The target was the copper chaperone PCu(A)C from Kordiimonas, represented by a sequence that may cover only one domain of the protein.

Target sequence: MKKLLLSTLILIANFYTPAASMHEGDDHVHGLEISQPWARQTGNRTVSAAIYMNVANKGAFLDQLIDVTSDAAERVQVHQSLEQDGIMRMHHVSALPIAPNENLAFEPGGYHIMLTRLASPLKEGDIFPVTLTFEKAGDVTVHVLVTGIAGLQE

The site lay mostly on β-strands, including the stretch from target Ile87 to His92, and on the neighbouring loops. An 87-residue minibinder met it mainly with its fifth strand and first helix.

Starting binder: MLNSGDLRVTADIDEIELFESEEGYDAKGPITIEFGGERFENEAKLRYNKKTDDLEIRARRISGEELAIPDEEFLMQVFEIFDEAFQ

In silico complex, binder last:
């Protein structure tokens, strides 16, 4: 009955090949997946921009987004936009928890990564790196697509 | 063609009130918004807390469904104006 050793090897190689075929922002270790990172183009005199994305925690443990960095800007922070009674507010978020099985969207009117004092204007079609630091998963680098004024289009 | 619907926020630096304290900065003043060939007037307020690194920007929403101004880009341009006025 020692077919089990051969079957185990084949099943492991065949059955649960890790989905490490993700291209950038490899988060296989902790199950964090970042998708569709984008930012609108800026004007030639604009020195700030916002980055949007989807963050999914496919892992079993709570994690937190605790830092963001990029050479594209002097200051990089997670912000949350809020609207109340026609007044728009935006404030800094120093730690953003992402629960197991949570899909957290960074979208206009909600969470975003704010870039302040851009090194250069963002032009439609540009791609630039941003590194997100998670408390458990560590650093995850993604490549942000710069879109036109209308934002990410399908 | 030339016009792409770019958002442009401007202000007269001399009309911005800036208040500095030990805890941070407060600023307020009139702003002008140009978007989609339209021009609007508004007022904005900024508060930065040095101790918490919190930045709050308050401004009225300009339009409802008729003109969709990107909220984050609008607030960021307001921040840039007030940050320059401080420096």
């Amino acid at each position: 009955m020692k077919k089990l050793l051969l079957s185990t090897l084949i099943l492991i190689a065949n059955f649960y090949t890790p989905a490490a075929s993700m291209h950038e922002g490899d988060d296989h270790v902790h199950g964090l997946e970042i998708s569709q990172p984008w930012a609108r183009q800026t004007g030639n005199r604009t020195v700030s921009a916002a980055i949007y994305m989807n963050v999914a925690n496919k892992g079993a443990f709570l994690d937190q987004l605790i830092d963001v960095t990029s050479d594209a800007a002097e200051r990089v922070q997670v912000h949350q936009s809020l609207e109340q009674d026609g007044i728009m507010r935006m404030h800094h978020v120093s730690a953003l928890p992402i629960a197991p099985n949570e899909n957290l969207a960074f979208e206009p009117g909600g969470y975003h990564i704010m870039l302040t004092r851009l090194a250069s204007p963002l032009k439609e079609g540009d791609i630039f790196p941003v590194t997100l630091t998670f408390e458990k998963a560590g650093d995850v680098t993604v490549h942000v697509l710069v879109t036109g004024i209308a934002g990410l289009q399908e | 063609m030339l016009n792409s619907g770019d958002l442009r926020v401007t202000a007269d630096i001399d009309e911005i009130e800036l208040f500095e304290s030990e805890e941070g900065y407060d600023a307020k003043g009139p702003i002008t918004i140009e978007f989609g060939g339209e021009r609007f007037e508004n007022e904005a307020k900024l508060r930065y807390n040095k101790k918490t690194d919190d930045l709050e920007i308050r401004a009225r929403r300009i339009s409802g469904e008729e003109l969709a101004i990107p909220d984050e880009e609008f607030l960021m341009q307001v921040f840039e104006i007030f940050d320059e006025a401080f420096q």

All structures and binding effects described here were computed, not measured in a laboratory. Each variant was made from the current lead, initially the starting binder, and compared with it.

Pro70Glu+Glu72Tyr underperformed in silico. Binder Pro70 had made no stable contact, but Glu72 had hydrogen-bonded to target Tyr52, Ser81 and the Gly109 backbone. The variant could not be placed reliably on the target, and the two substitutions could not be judged separately.

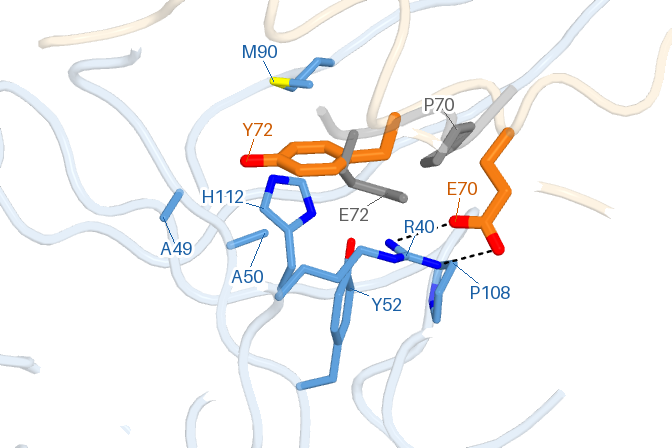
Pro70Glu+Glu72Tyr near target Tyr52, Pro108 and His112, with old side chains gray, new ones orange and target residues blue. Here and below, any dashes link polar atoms that lie close in one sampled model; the discussion ignores those that don't recur across predictions.

With Ser4Pro+Asp83Tyr, predicted affinity was higher. Binder position 4, in a loop, only grazed target Ile149 before and after. On the helix, position 83 exchanged a salt bridge with target Arg117 for packing against target Arg75, while binder Phe79 gained contacts with target His79 and Met90. The added packing may have helped, though neither substitution was tested alone. This variant became the current lead.

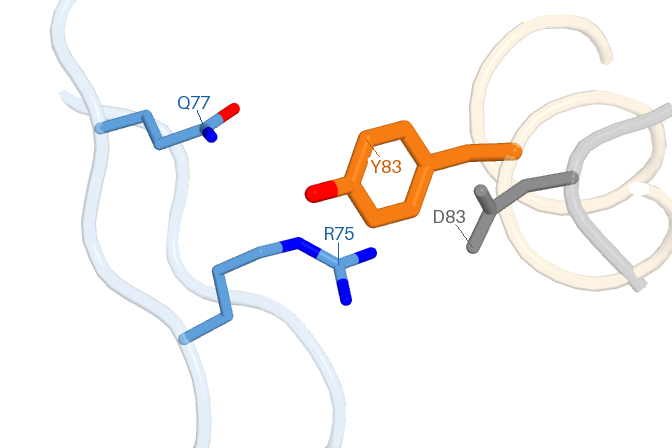
Asp83Tyr beside target Arg75 and Gln77, with the old binder superimposed on the new pose.

Arg58Asp was predicted to destabilize the complex. Binder Arg58 had rested against target Arg89 despite their like charges, so an acid might have seemed a better partner. Yet aspartate touched only target Ile87, the pose shifted, and binder Ile57 lost its backbone hydrogen bond to target Met90. Side-chain reach may have mattered more than charge.

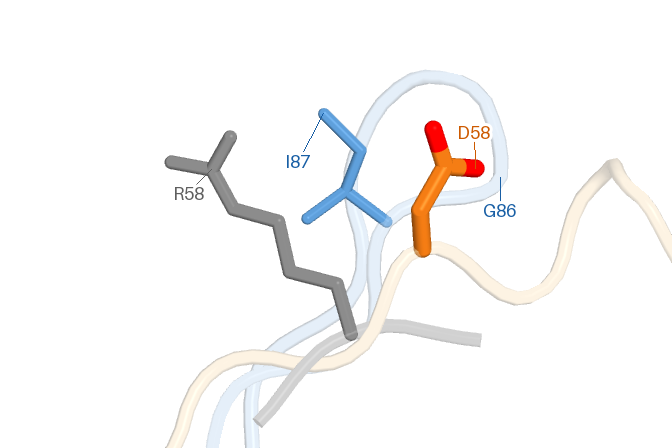
Arg58Asp beside target Gly86 and Ile87, with the old binder overlaid on the new pose.

Met1Gly left predicted binding essentially unchanged and was not kept. The binder's terminal methionine had only brushed target Ile149, and glycine made no persistent contact. Although the pose moved, this side chain appeared dispensable.

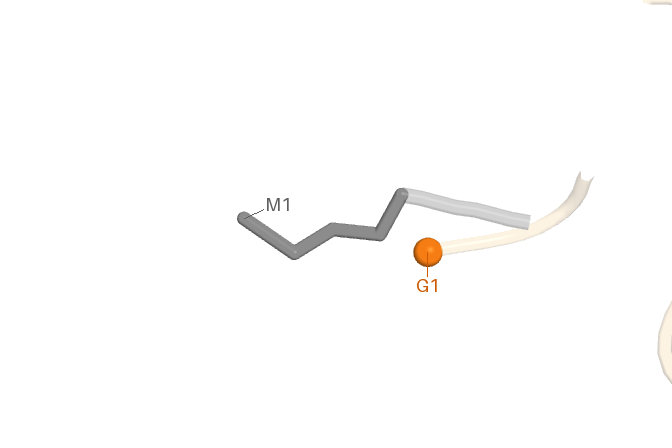
Met1Gly, with the old binder overlaid on the new pose and no target residue near enough to draw.

Glu72Pro+Glu84Tyr performed about as well as the current lead in silico, and the lead stayed. Proline gave up the glutamate's hydrogen bonds but nestled against target Tyr52, Pro108 and His112. Tyrosine traded a salt bridge with target Arg117 for contact with target Val47 and a hydrogen bond to the target's Arg45 backbone. Gains and losses may have cancelled in the shifted pose.

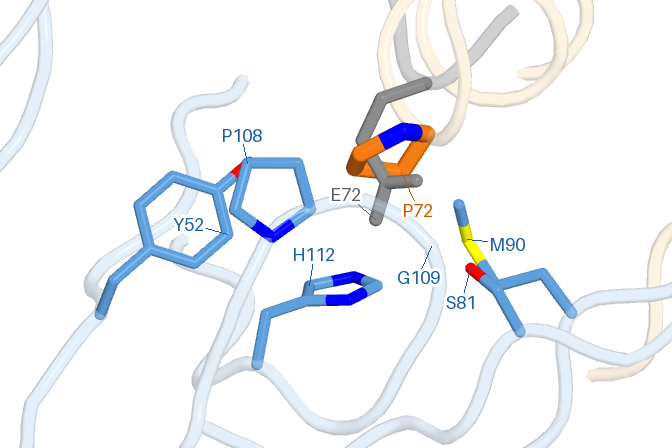
Glu72Pro among target Tyr52, Ser81, Pro108 and His112.

For Ile57Arg, predicted affinity was far lower. Binder Ile57 had gripped target Met90 through both packing and a backbone hydrogen bond, whereas the variant had no dependable docking arrangement. A long, charged side chain probably fitted poorly where the two strands paired.

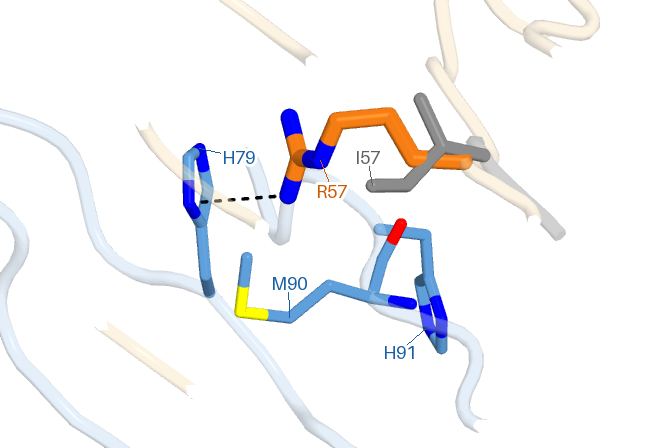
Ile57Arg near target His79, Met90 and His91.

Glu56Leu reduced predicted binding. Binder Glu56 had formed a salt bridge with target Arg89 and touched target His91. Leucine still lay against the arginine but could not pair with its charge, which suggested that the acid was useful.

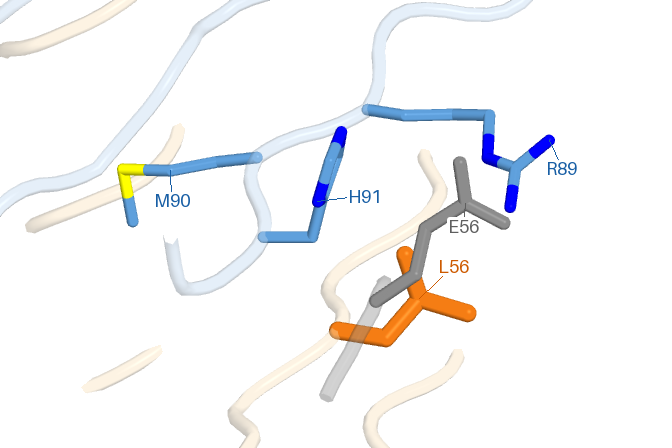
Glu56Leu beside target Arg89, Met90 and His91.

Glu72Arg underperformed the current lead in silico. Arginine contacted target Tyr52 and Pro108 and hydrogen-bonded to target His112 and the backbones of Glu107 and Gly110. However, the bonds to target Ser81 and Gly109 disappeared and the pose shifted. The new contacts may not have repaid the cost of accommodating a long cation.

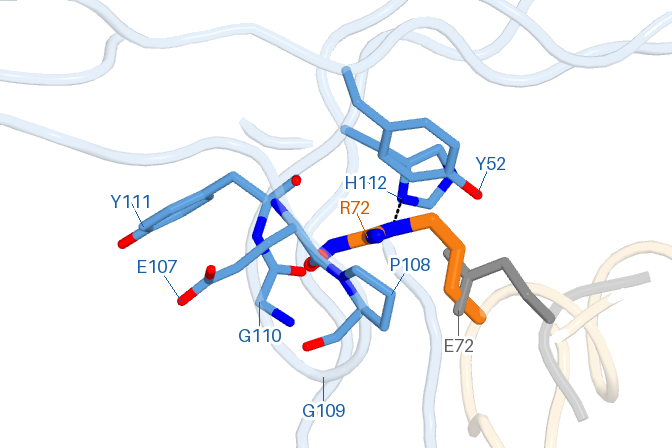
Glu72Arg among target Tyr52, Glu107, Gly110 and His112.

Leu75Trp+Glu80Tyr was predicted to destabilize the complex severely. On the binder helix, Leu75 had sat against target Met88 and Met90, and Glu80 against target Val47. With both aromatics present, no reliable bound structure emerged. Crowding was plausible, but either substitution could have been responsible.

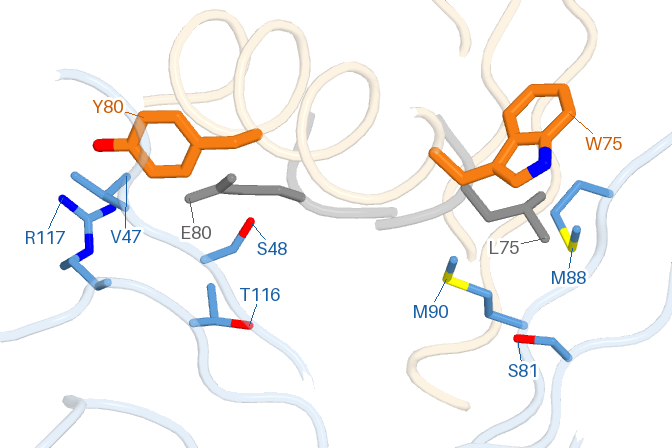
Leu75Trp+Glu80Tyr near target Val47, Ser48, Met88 and Met90.

Predicted affinity was lower with Ile57Phe. Phenylalanine only skimmed target Met88, Arg89 and Met90, losing the isoleucine's close packing and backbone bond to Met90 as the pose moved. Together with the arginine result, this suggested that the position had little room for larger side chains, even hydrophobic ones.

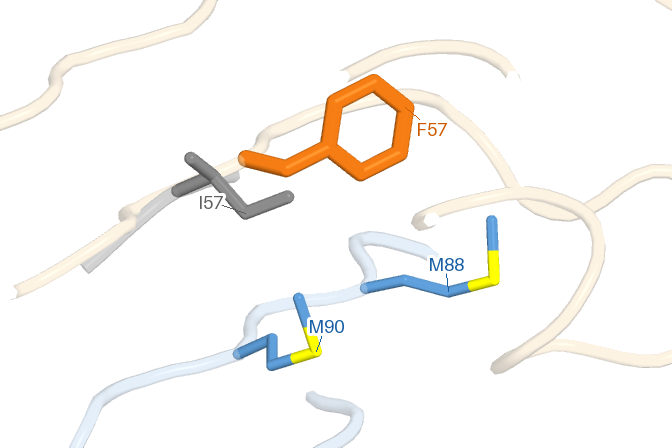
Ile57Phe beside target Met88 and Met90.

Asp53Phe+Glu73Met lowered predicted affinity. Binder Asp53 had made only slight contact with target His92, and phenylalanine leaned on target Arg75 instead. Binder position 73 had no lasting contact in either form. The pose shifted and binder Glu72 lost its hydrogen bond to target His112, but the contacts did not single out a cause.

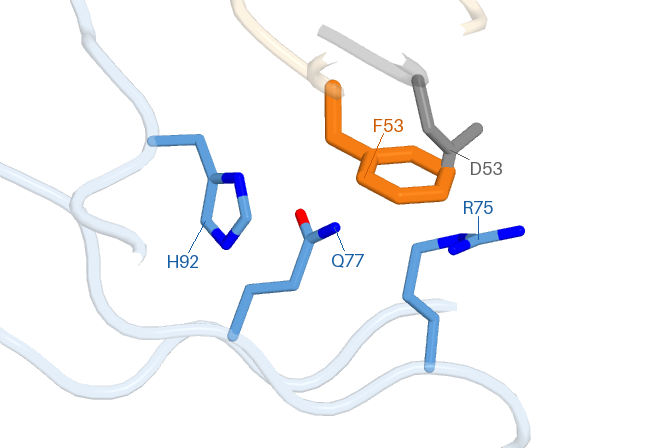
Asp53Phe near target Arg75, Gln77 and His92, with the old binder superimposed on the new pose.

Glu72Thr was predicted to stabilize the complex. Threonine preserved the hydrogen bonds to target Ser81 and the Gly109 backbone, and met target His112 through packing instead of a hydrogen bond. The pose adjusted, and binder Asp53 gained hydrogen bonds to target Gln77. A compact polar residue seemed to suit this spot, consistent with proline being tolerated and the larger tyrosine and arginine appearing in poorer variants. This became the current lead.

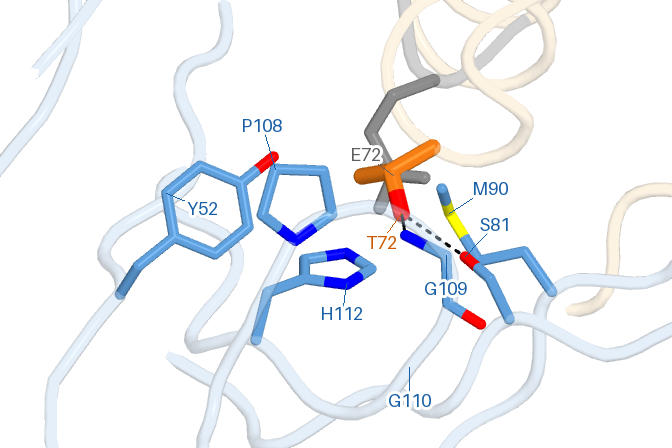
Glu72Thr among target Tyr52, Ser81, Gly109 and His112.

Predicted binding was reduced by Leu75Met. Methionine touched the same target residues as leucine, namely Met88, Arg89 and Met90, so its own contacts did not explain the decline. Leucine's branched, less flexible shape may have fitted better.

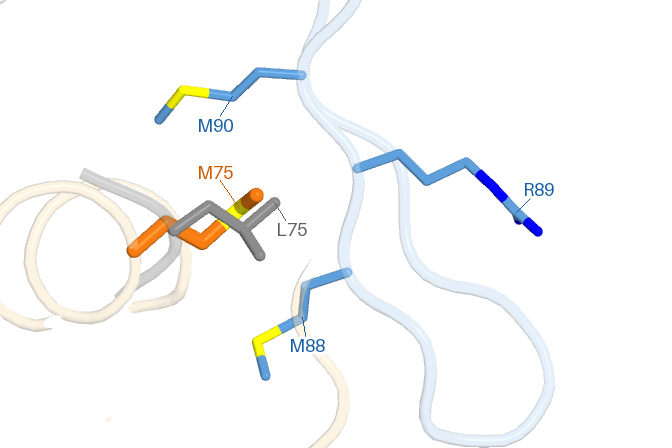
Leu75Met against target Met88, Arg89 and Met90.

Met76Val underperformed by a wide margin in silico. Binder Met76 had stretched from the helix across target Ser48, Ala49, Met90 and Met114, while valine reached only Met114. The shorter side chain probably left this patch underfilled, and β-branched residues also tend to be less favorable in helices.

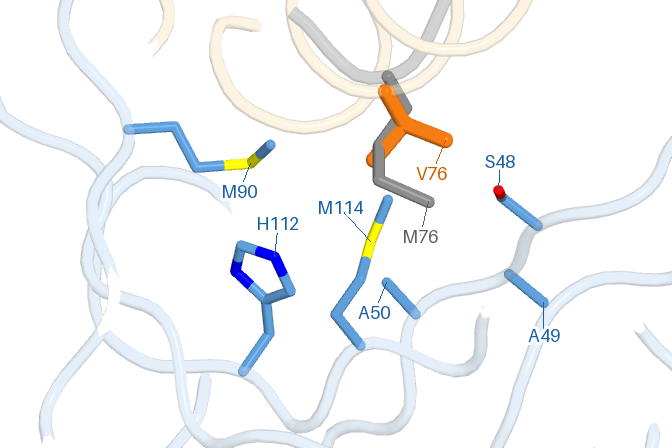
Met76Val near target Ser48, Ala49, Met90 and Met114.

With Asp53Trp, predicted affinity fell. In the current lead, binder Asp53 formed a salt bridge with target Arg75 and hydrogen bonds with target Gln77. Tryptophan retained only a backbone bond to Gln77, and binder Leu55 lost its backbone pairing with target His92. Like the earlier phenylalanine variant, this suggested that a ring was a poor replacement for the small acid.

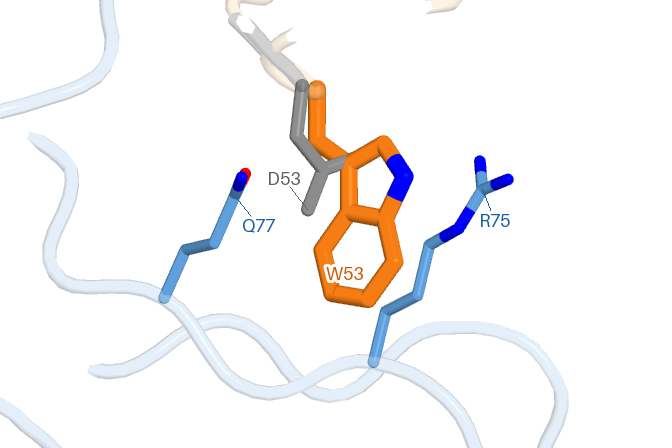
Asp53Trp beside target Arg75 and Gln77.

Arg58Lys made little difference to predicted binding and was not adopted. Lysine lay against target Ile87 and Arg89 just as arginine had. Set beside the aspartate result, this supported the idea that a long side chain was useful here, even a positive one.

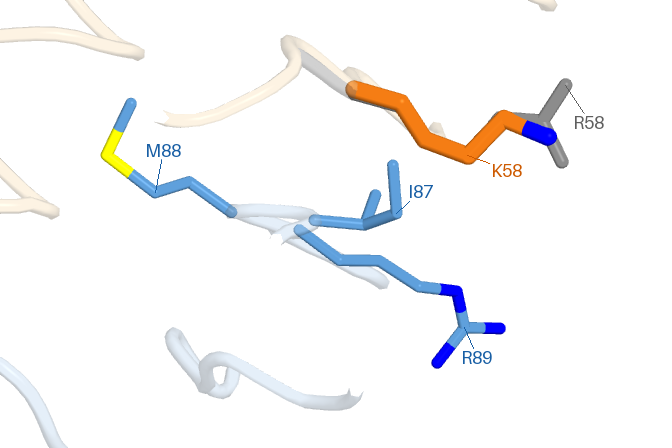
Arg58Lys beside target Ile87, Met88 and Arg89.

Asn3Asp gave lower predicted affinity. Both side chains in this binder loop made only glancing contact with target Ile149, so the contacts offered no explanation.

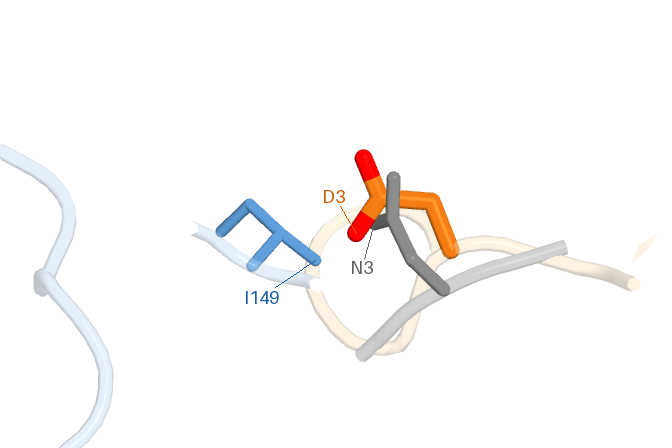
Asn3Asp near target Ile149, with the old binder overlaid on the new pose.

Asp71Leu outperformed the current lead in silico. Binder Asp71 had touched only target Met88, whereas leucine also reached target Ser81, Leu82 and Gly109. Replacing a charge with a hydrophobic side chain probably let the helix cover this patch more fully, at a lower cost in displaced water. The substitution was kept.

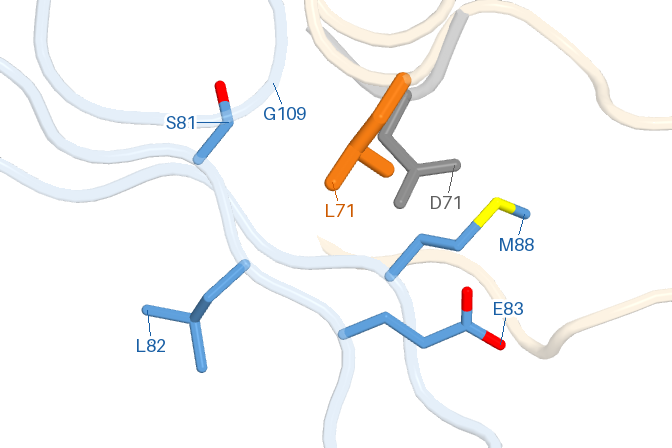
Asp71Leu among target Ser81, Leu82, Met88 and Gly109, with the old binder superimposed on the new pose.

The best design overall thus carried Ser4Pro+Asp71Leu+Glu72Thr+Asp83Tyr. Its predicted binding was greatly improved over the start, and its interface was modelled with confidence.

Final binder: MLNPGDLRVTADIDEIELFESEEGYDAKGPITIEFGGERFENEAKLRYNKKTDDLEIRARRISGEELAIPLTEFLMQVFEIFYEAFQ

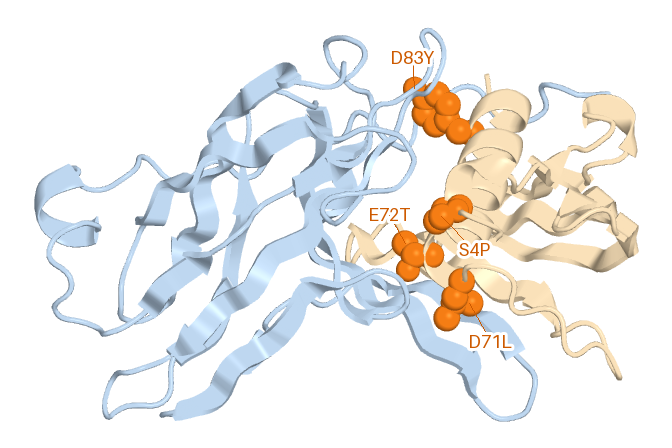
The final complex, with the target pale blue, the binder pale orange and the side chains that differ from the start as orange spheres.

For this target, the predictions favored a binder strand that paired through the backbones of Leu55, Ile57 and Ala59 with target His92, Met90 and Met88. Along it, they favored isoleucine at 57, acids at 53 and 56 facing target Arg75 and Arg89, and a long side chain at 58. On the helix, they favored hydrophobic Leu71, Leu75 and Met76 over the target's Met88, Met90 and Met114 surface, with a small hydrogen-bonding threonine at 72. Binder Pro4 and Tyr83 were supported only as a pair. The predictions argued against larger residues at 57 and 72, aromatics at 53, shortening 58 or 76, removing the charge at 56, and adding aromatics at 75 and 80 together.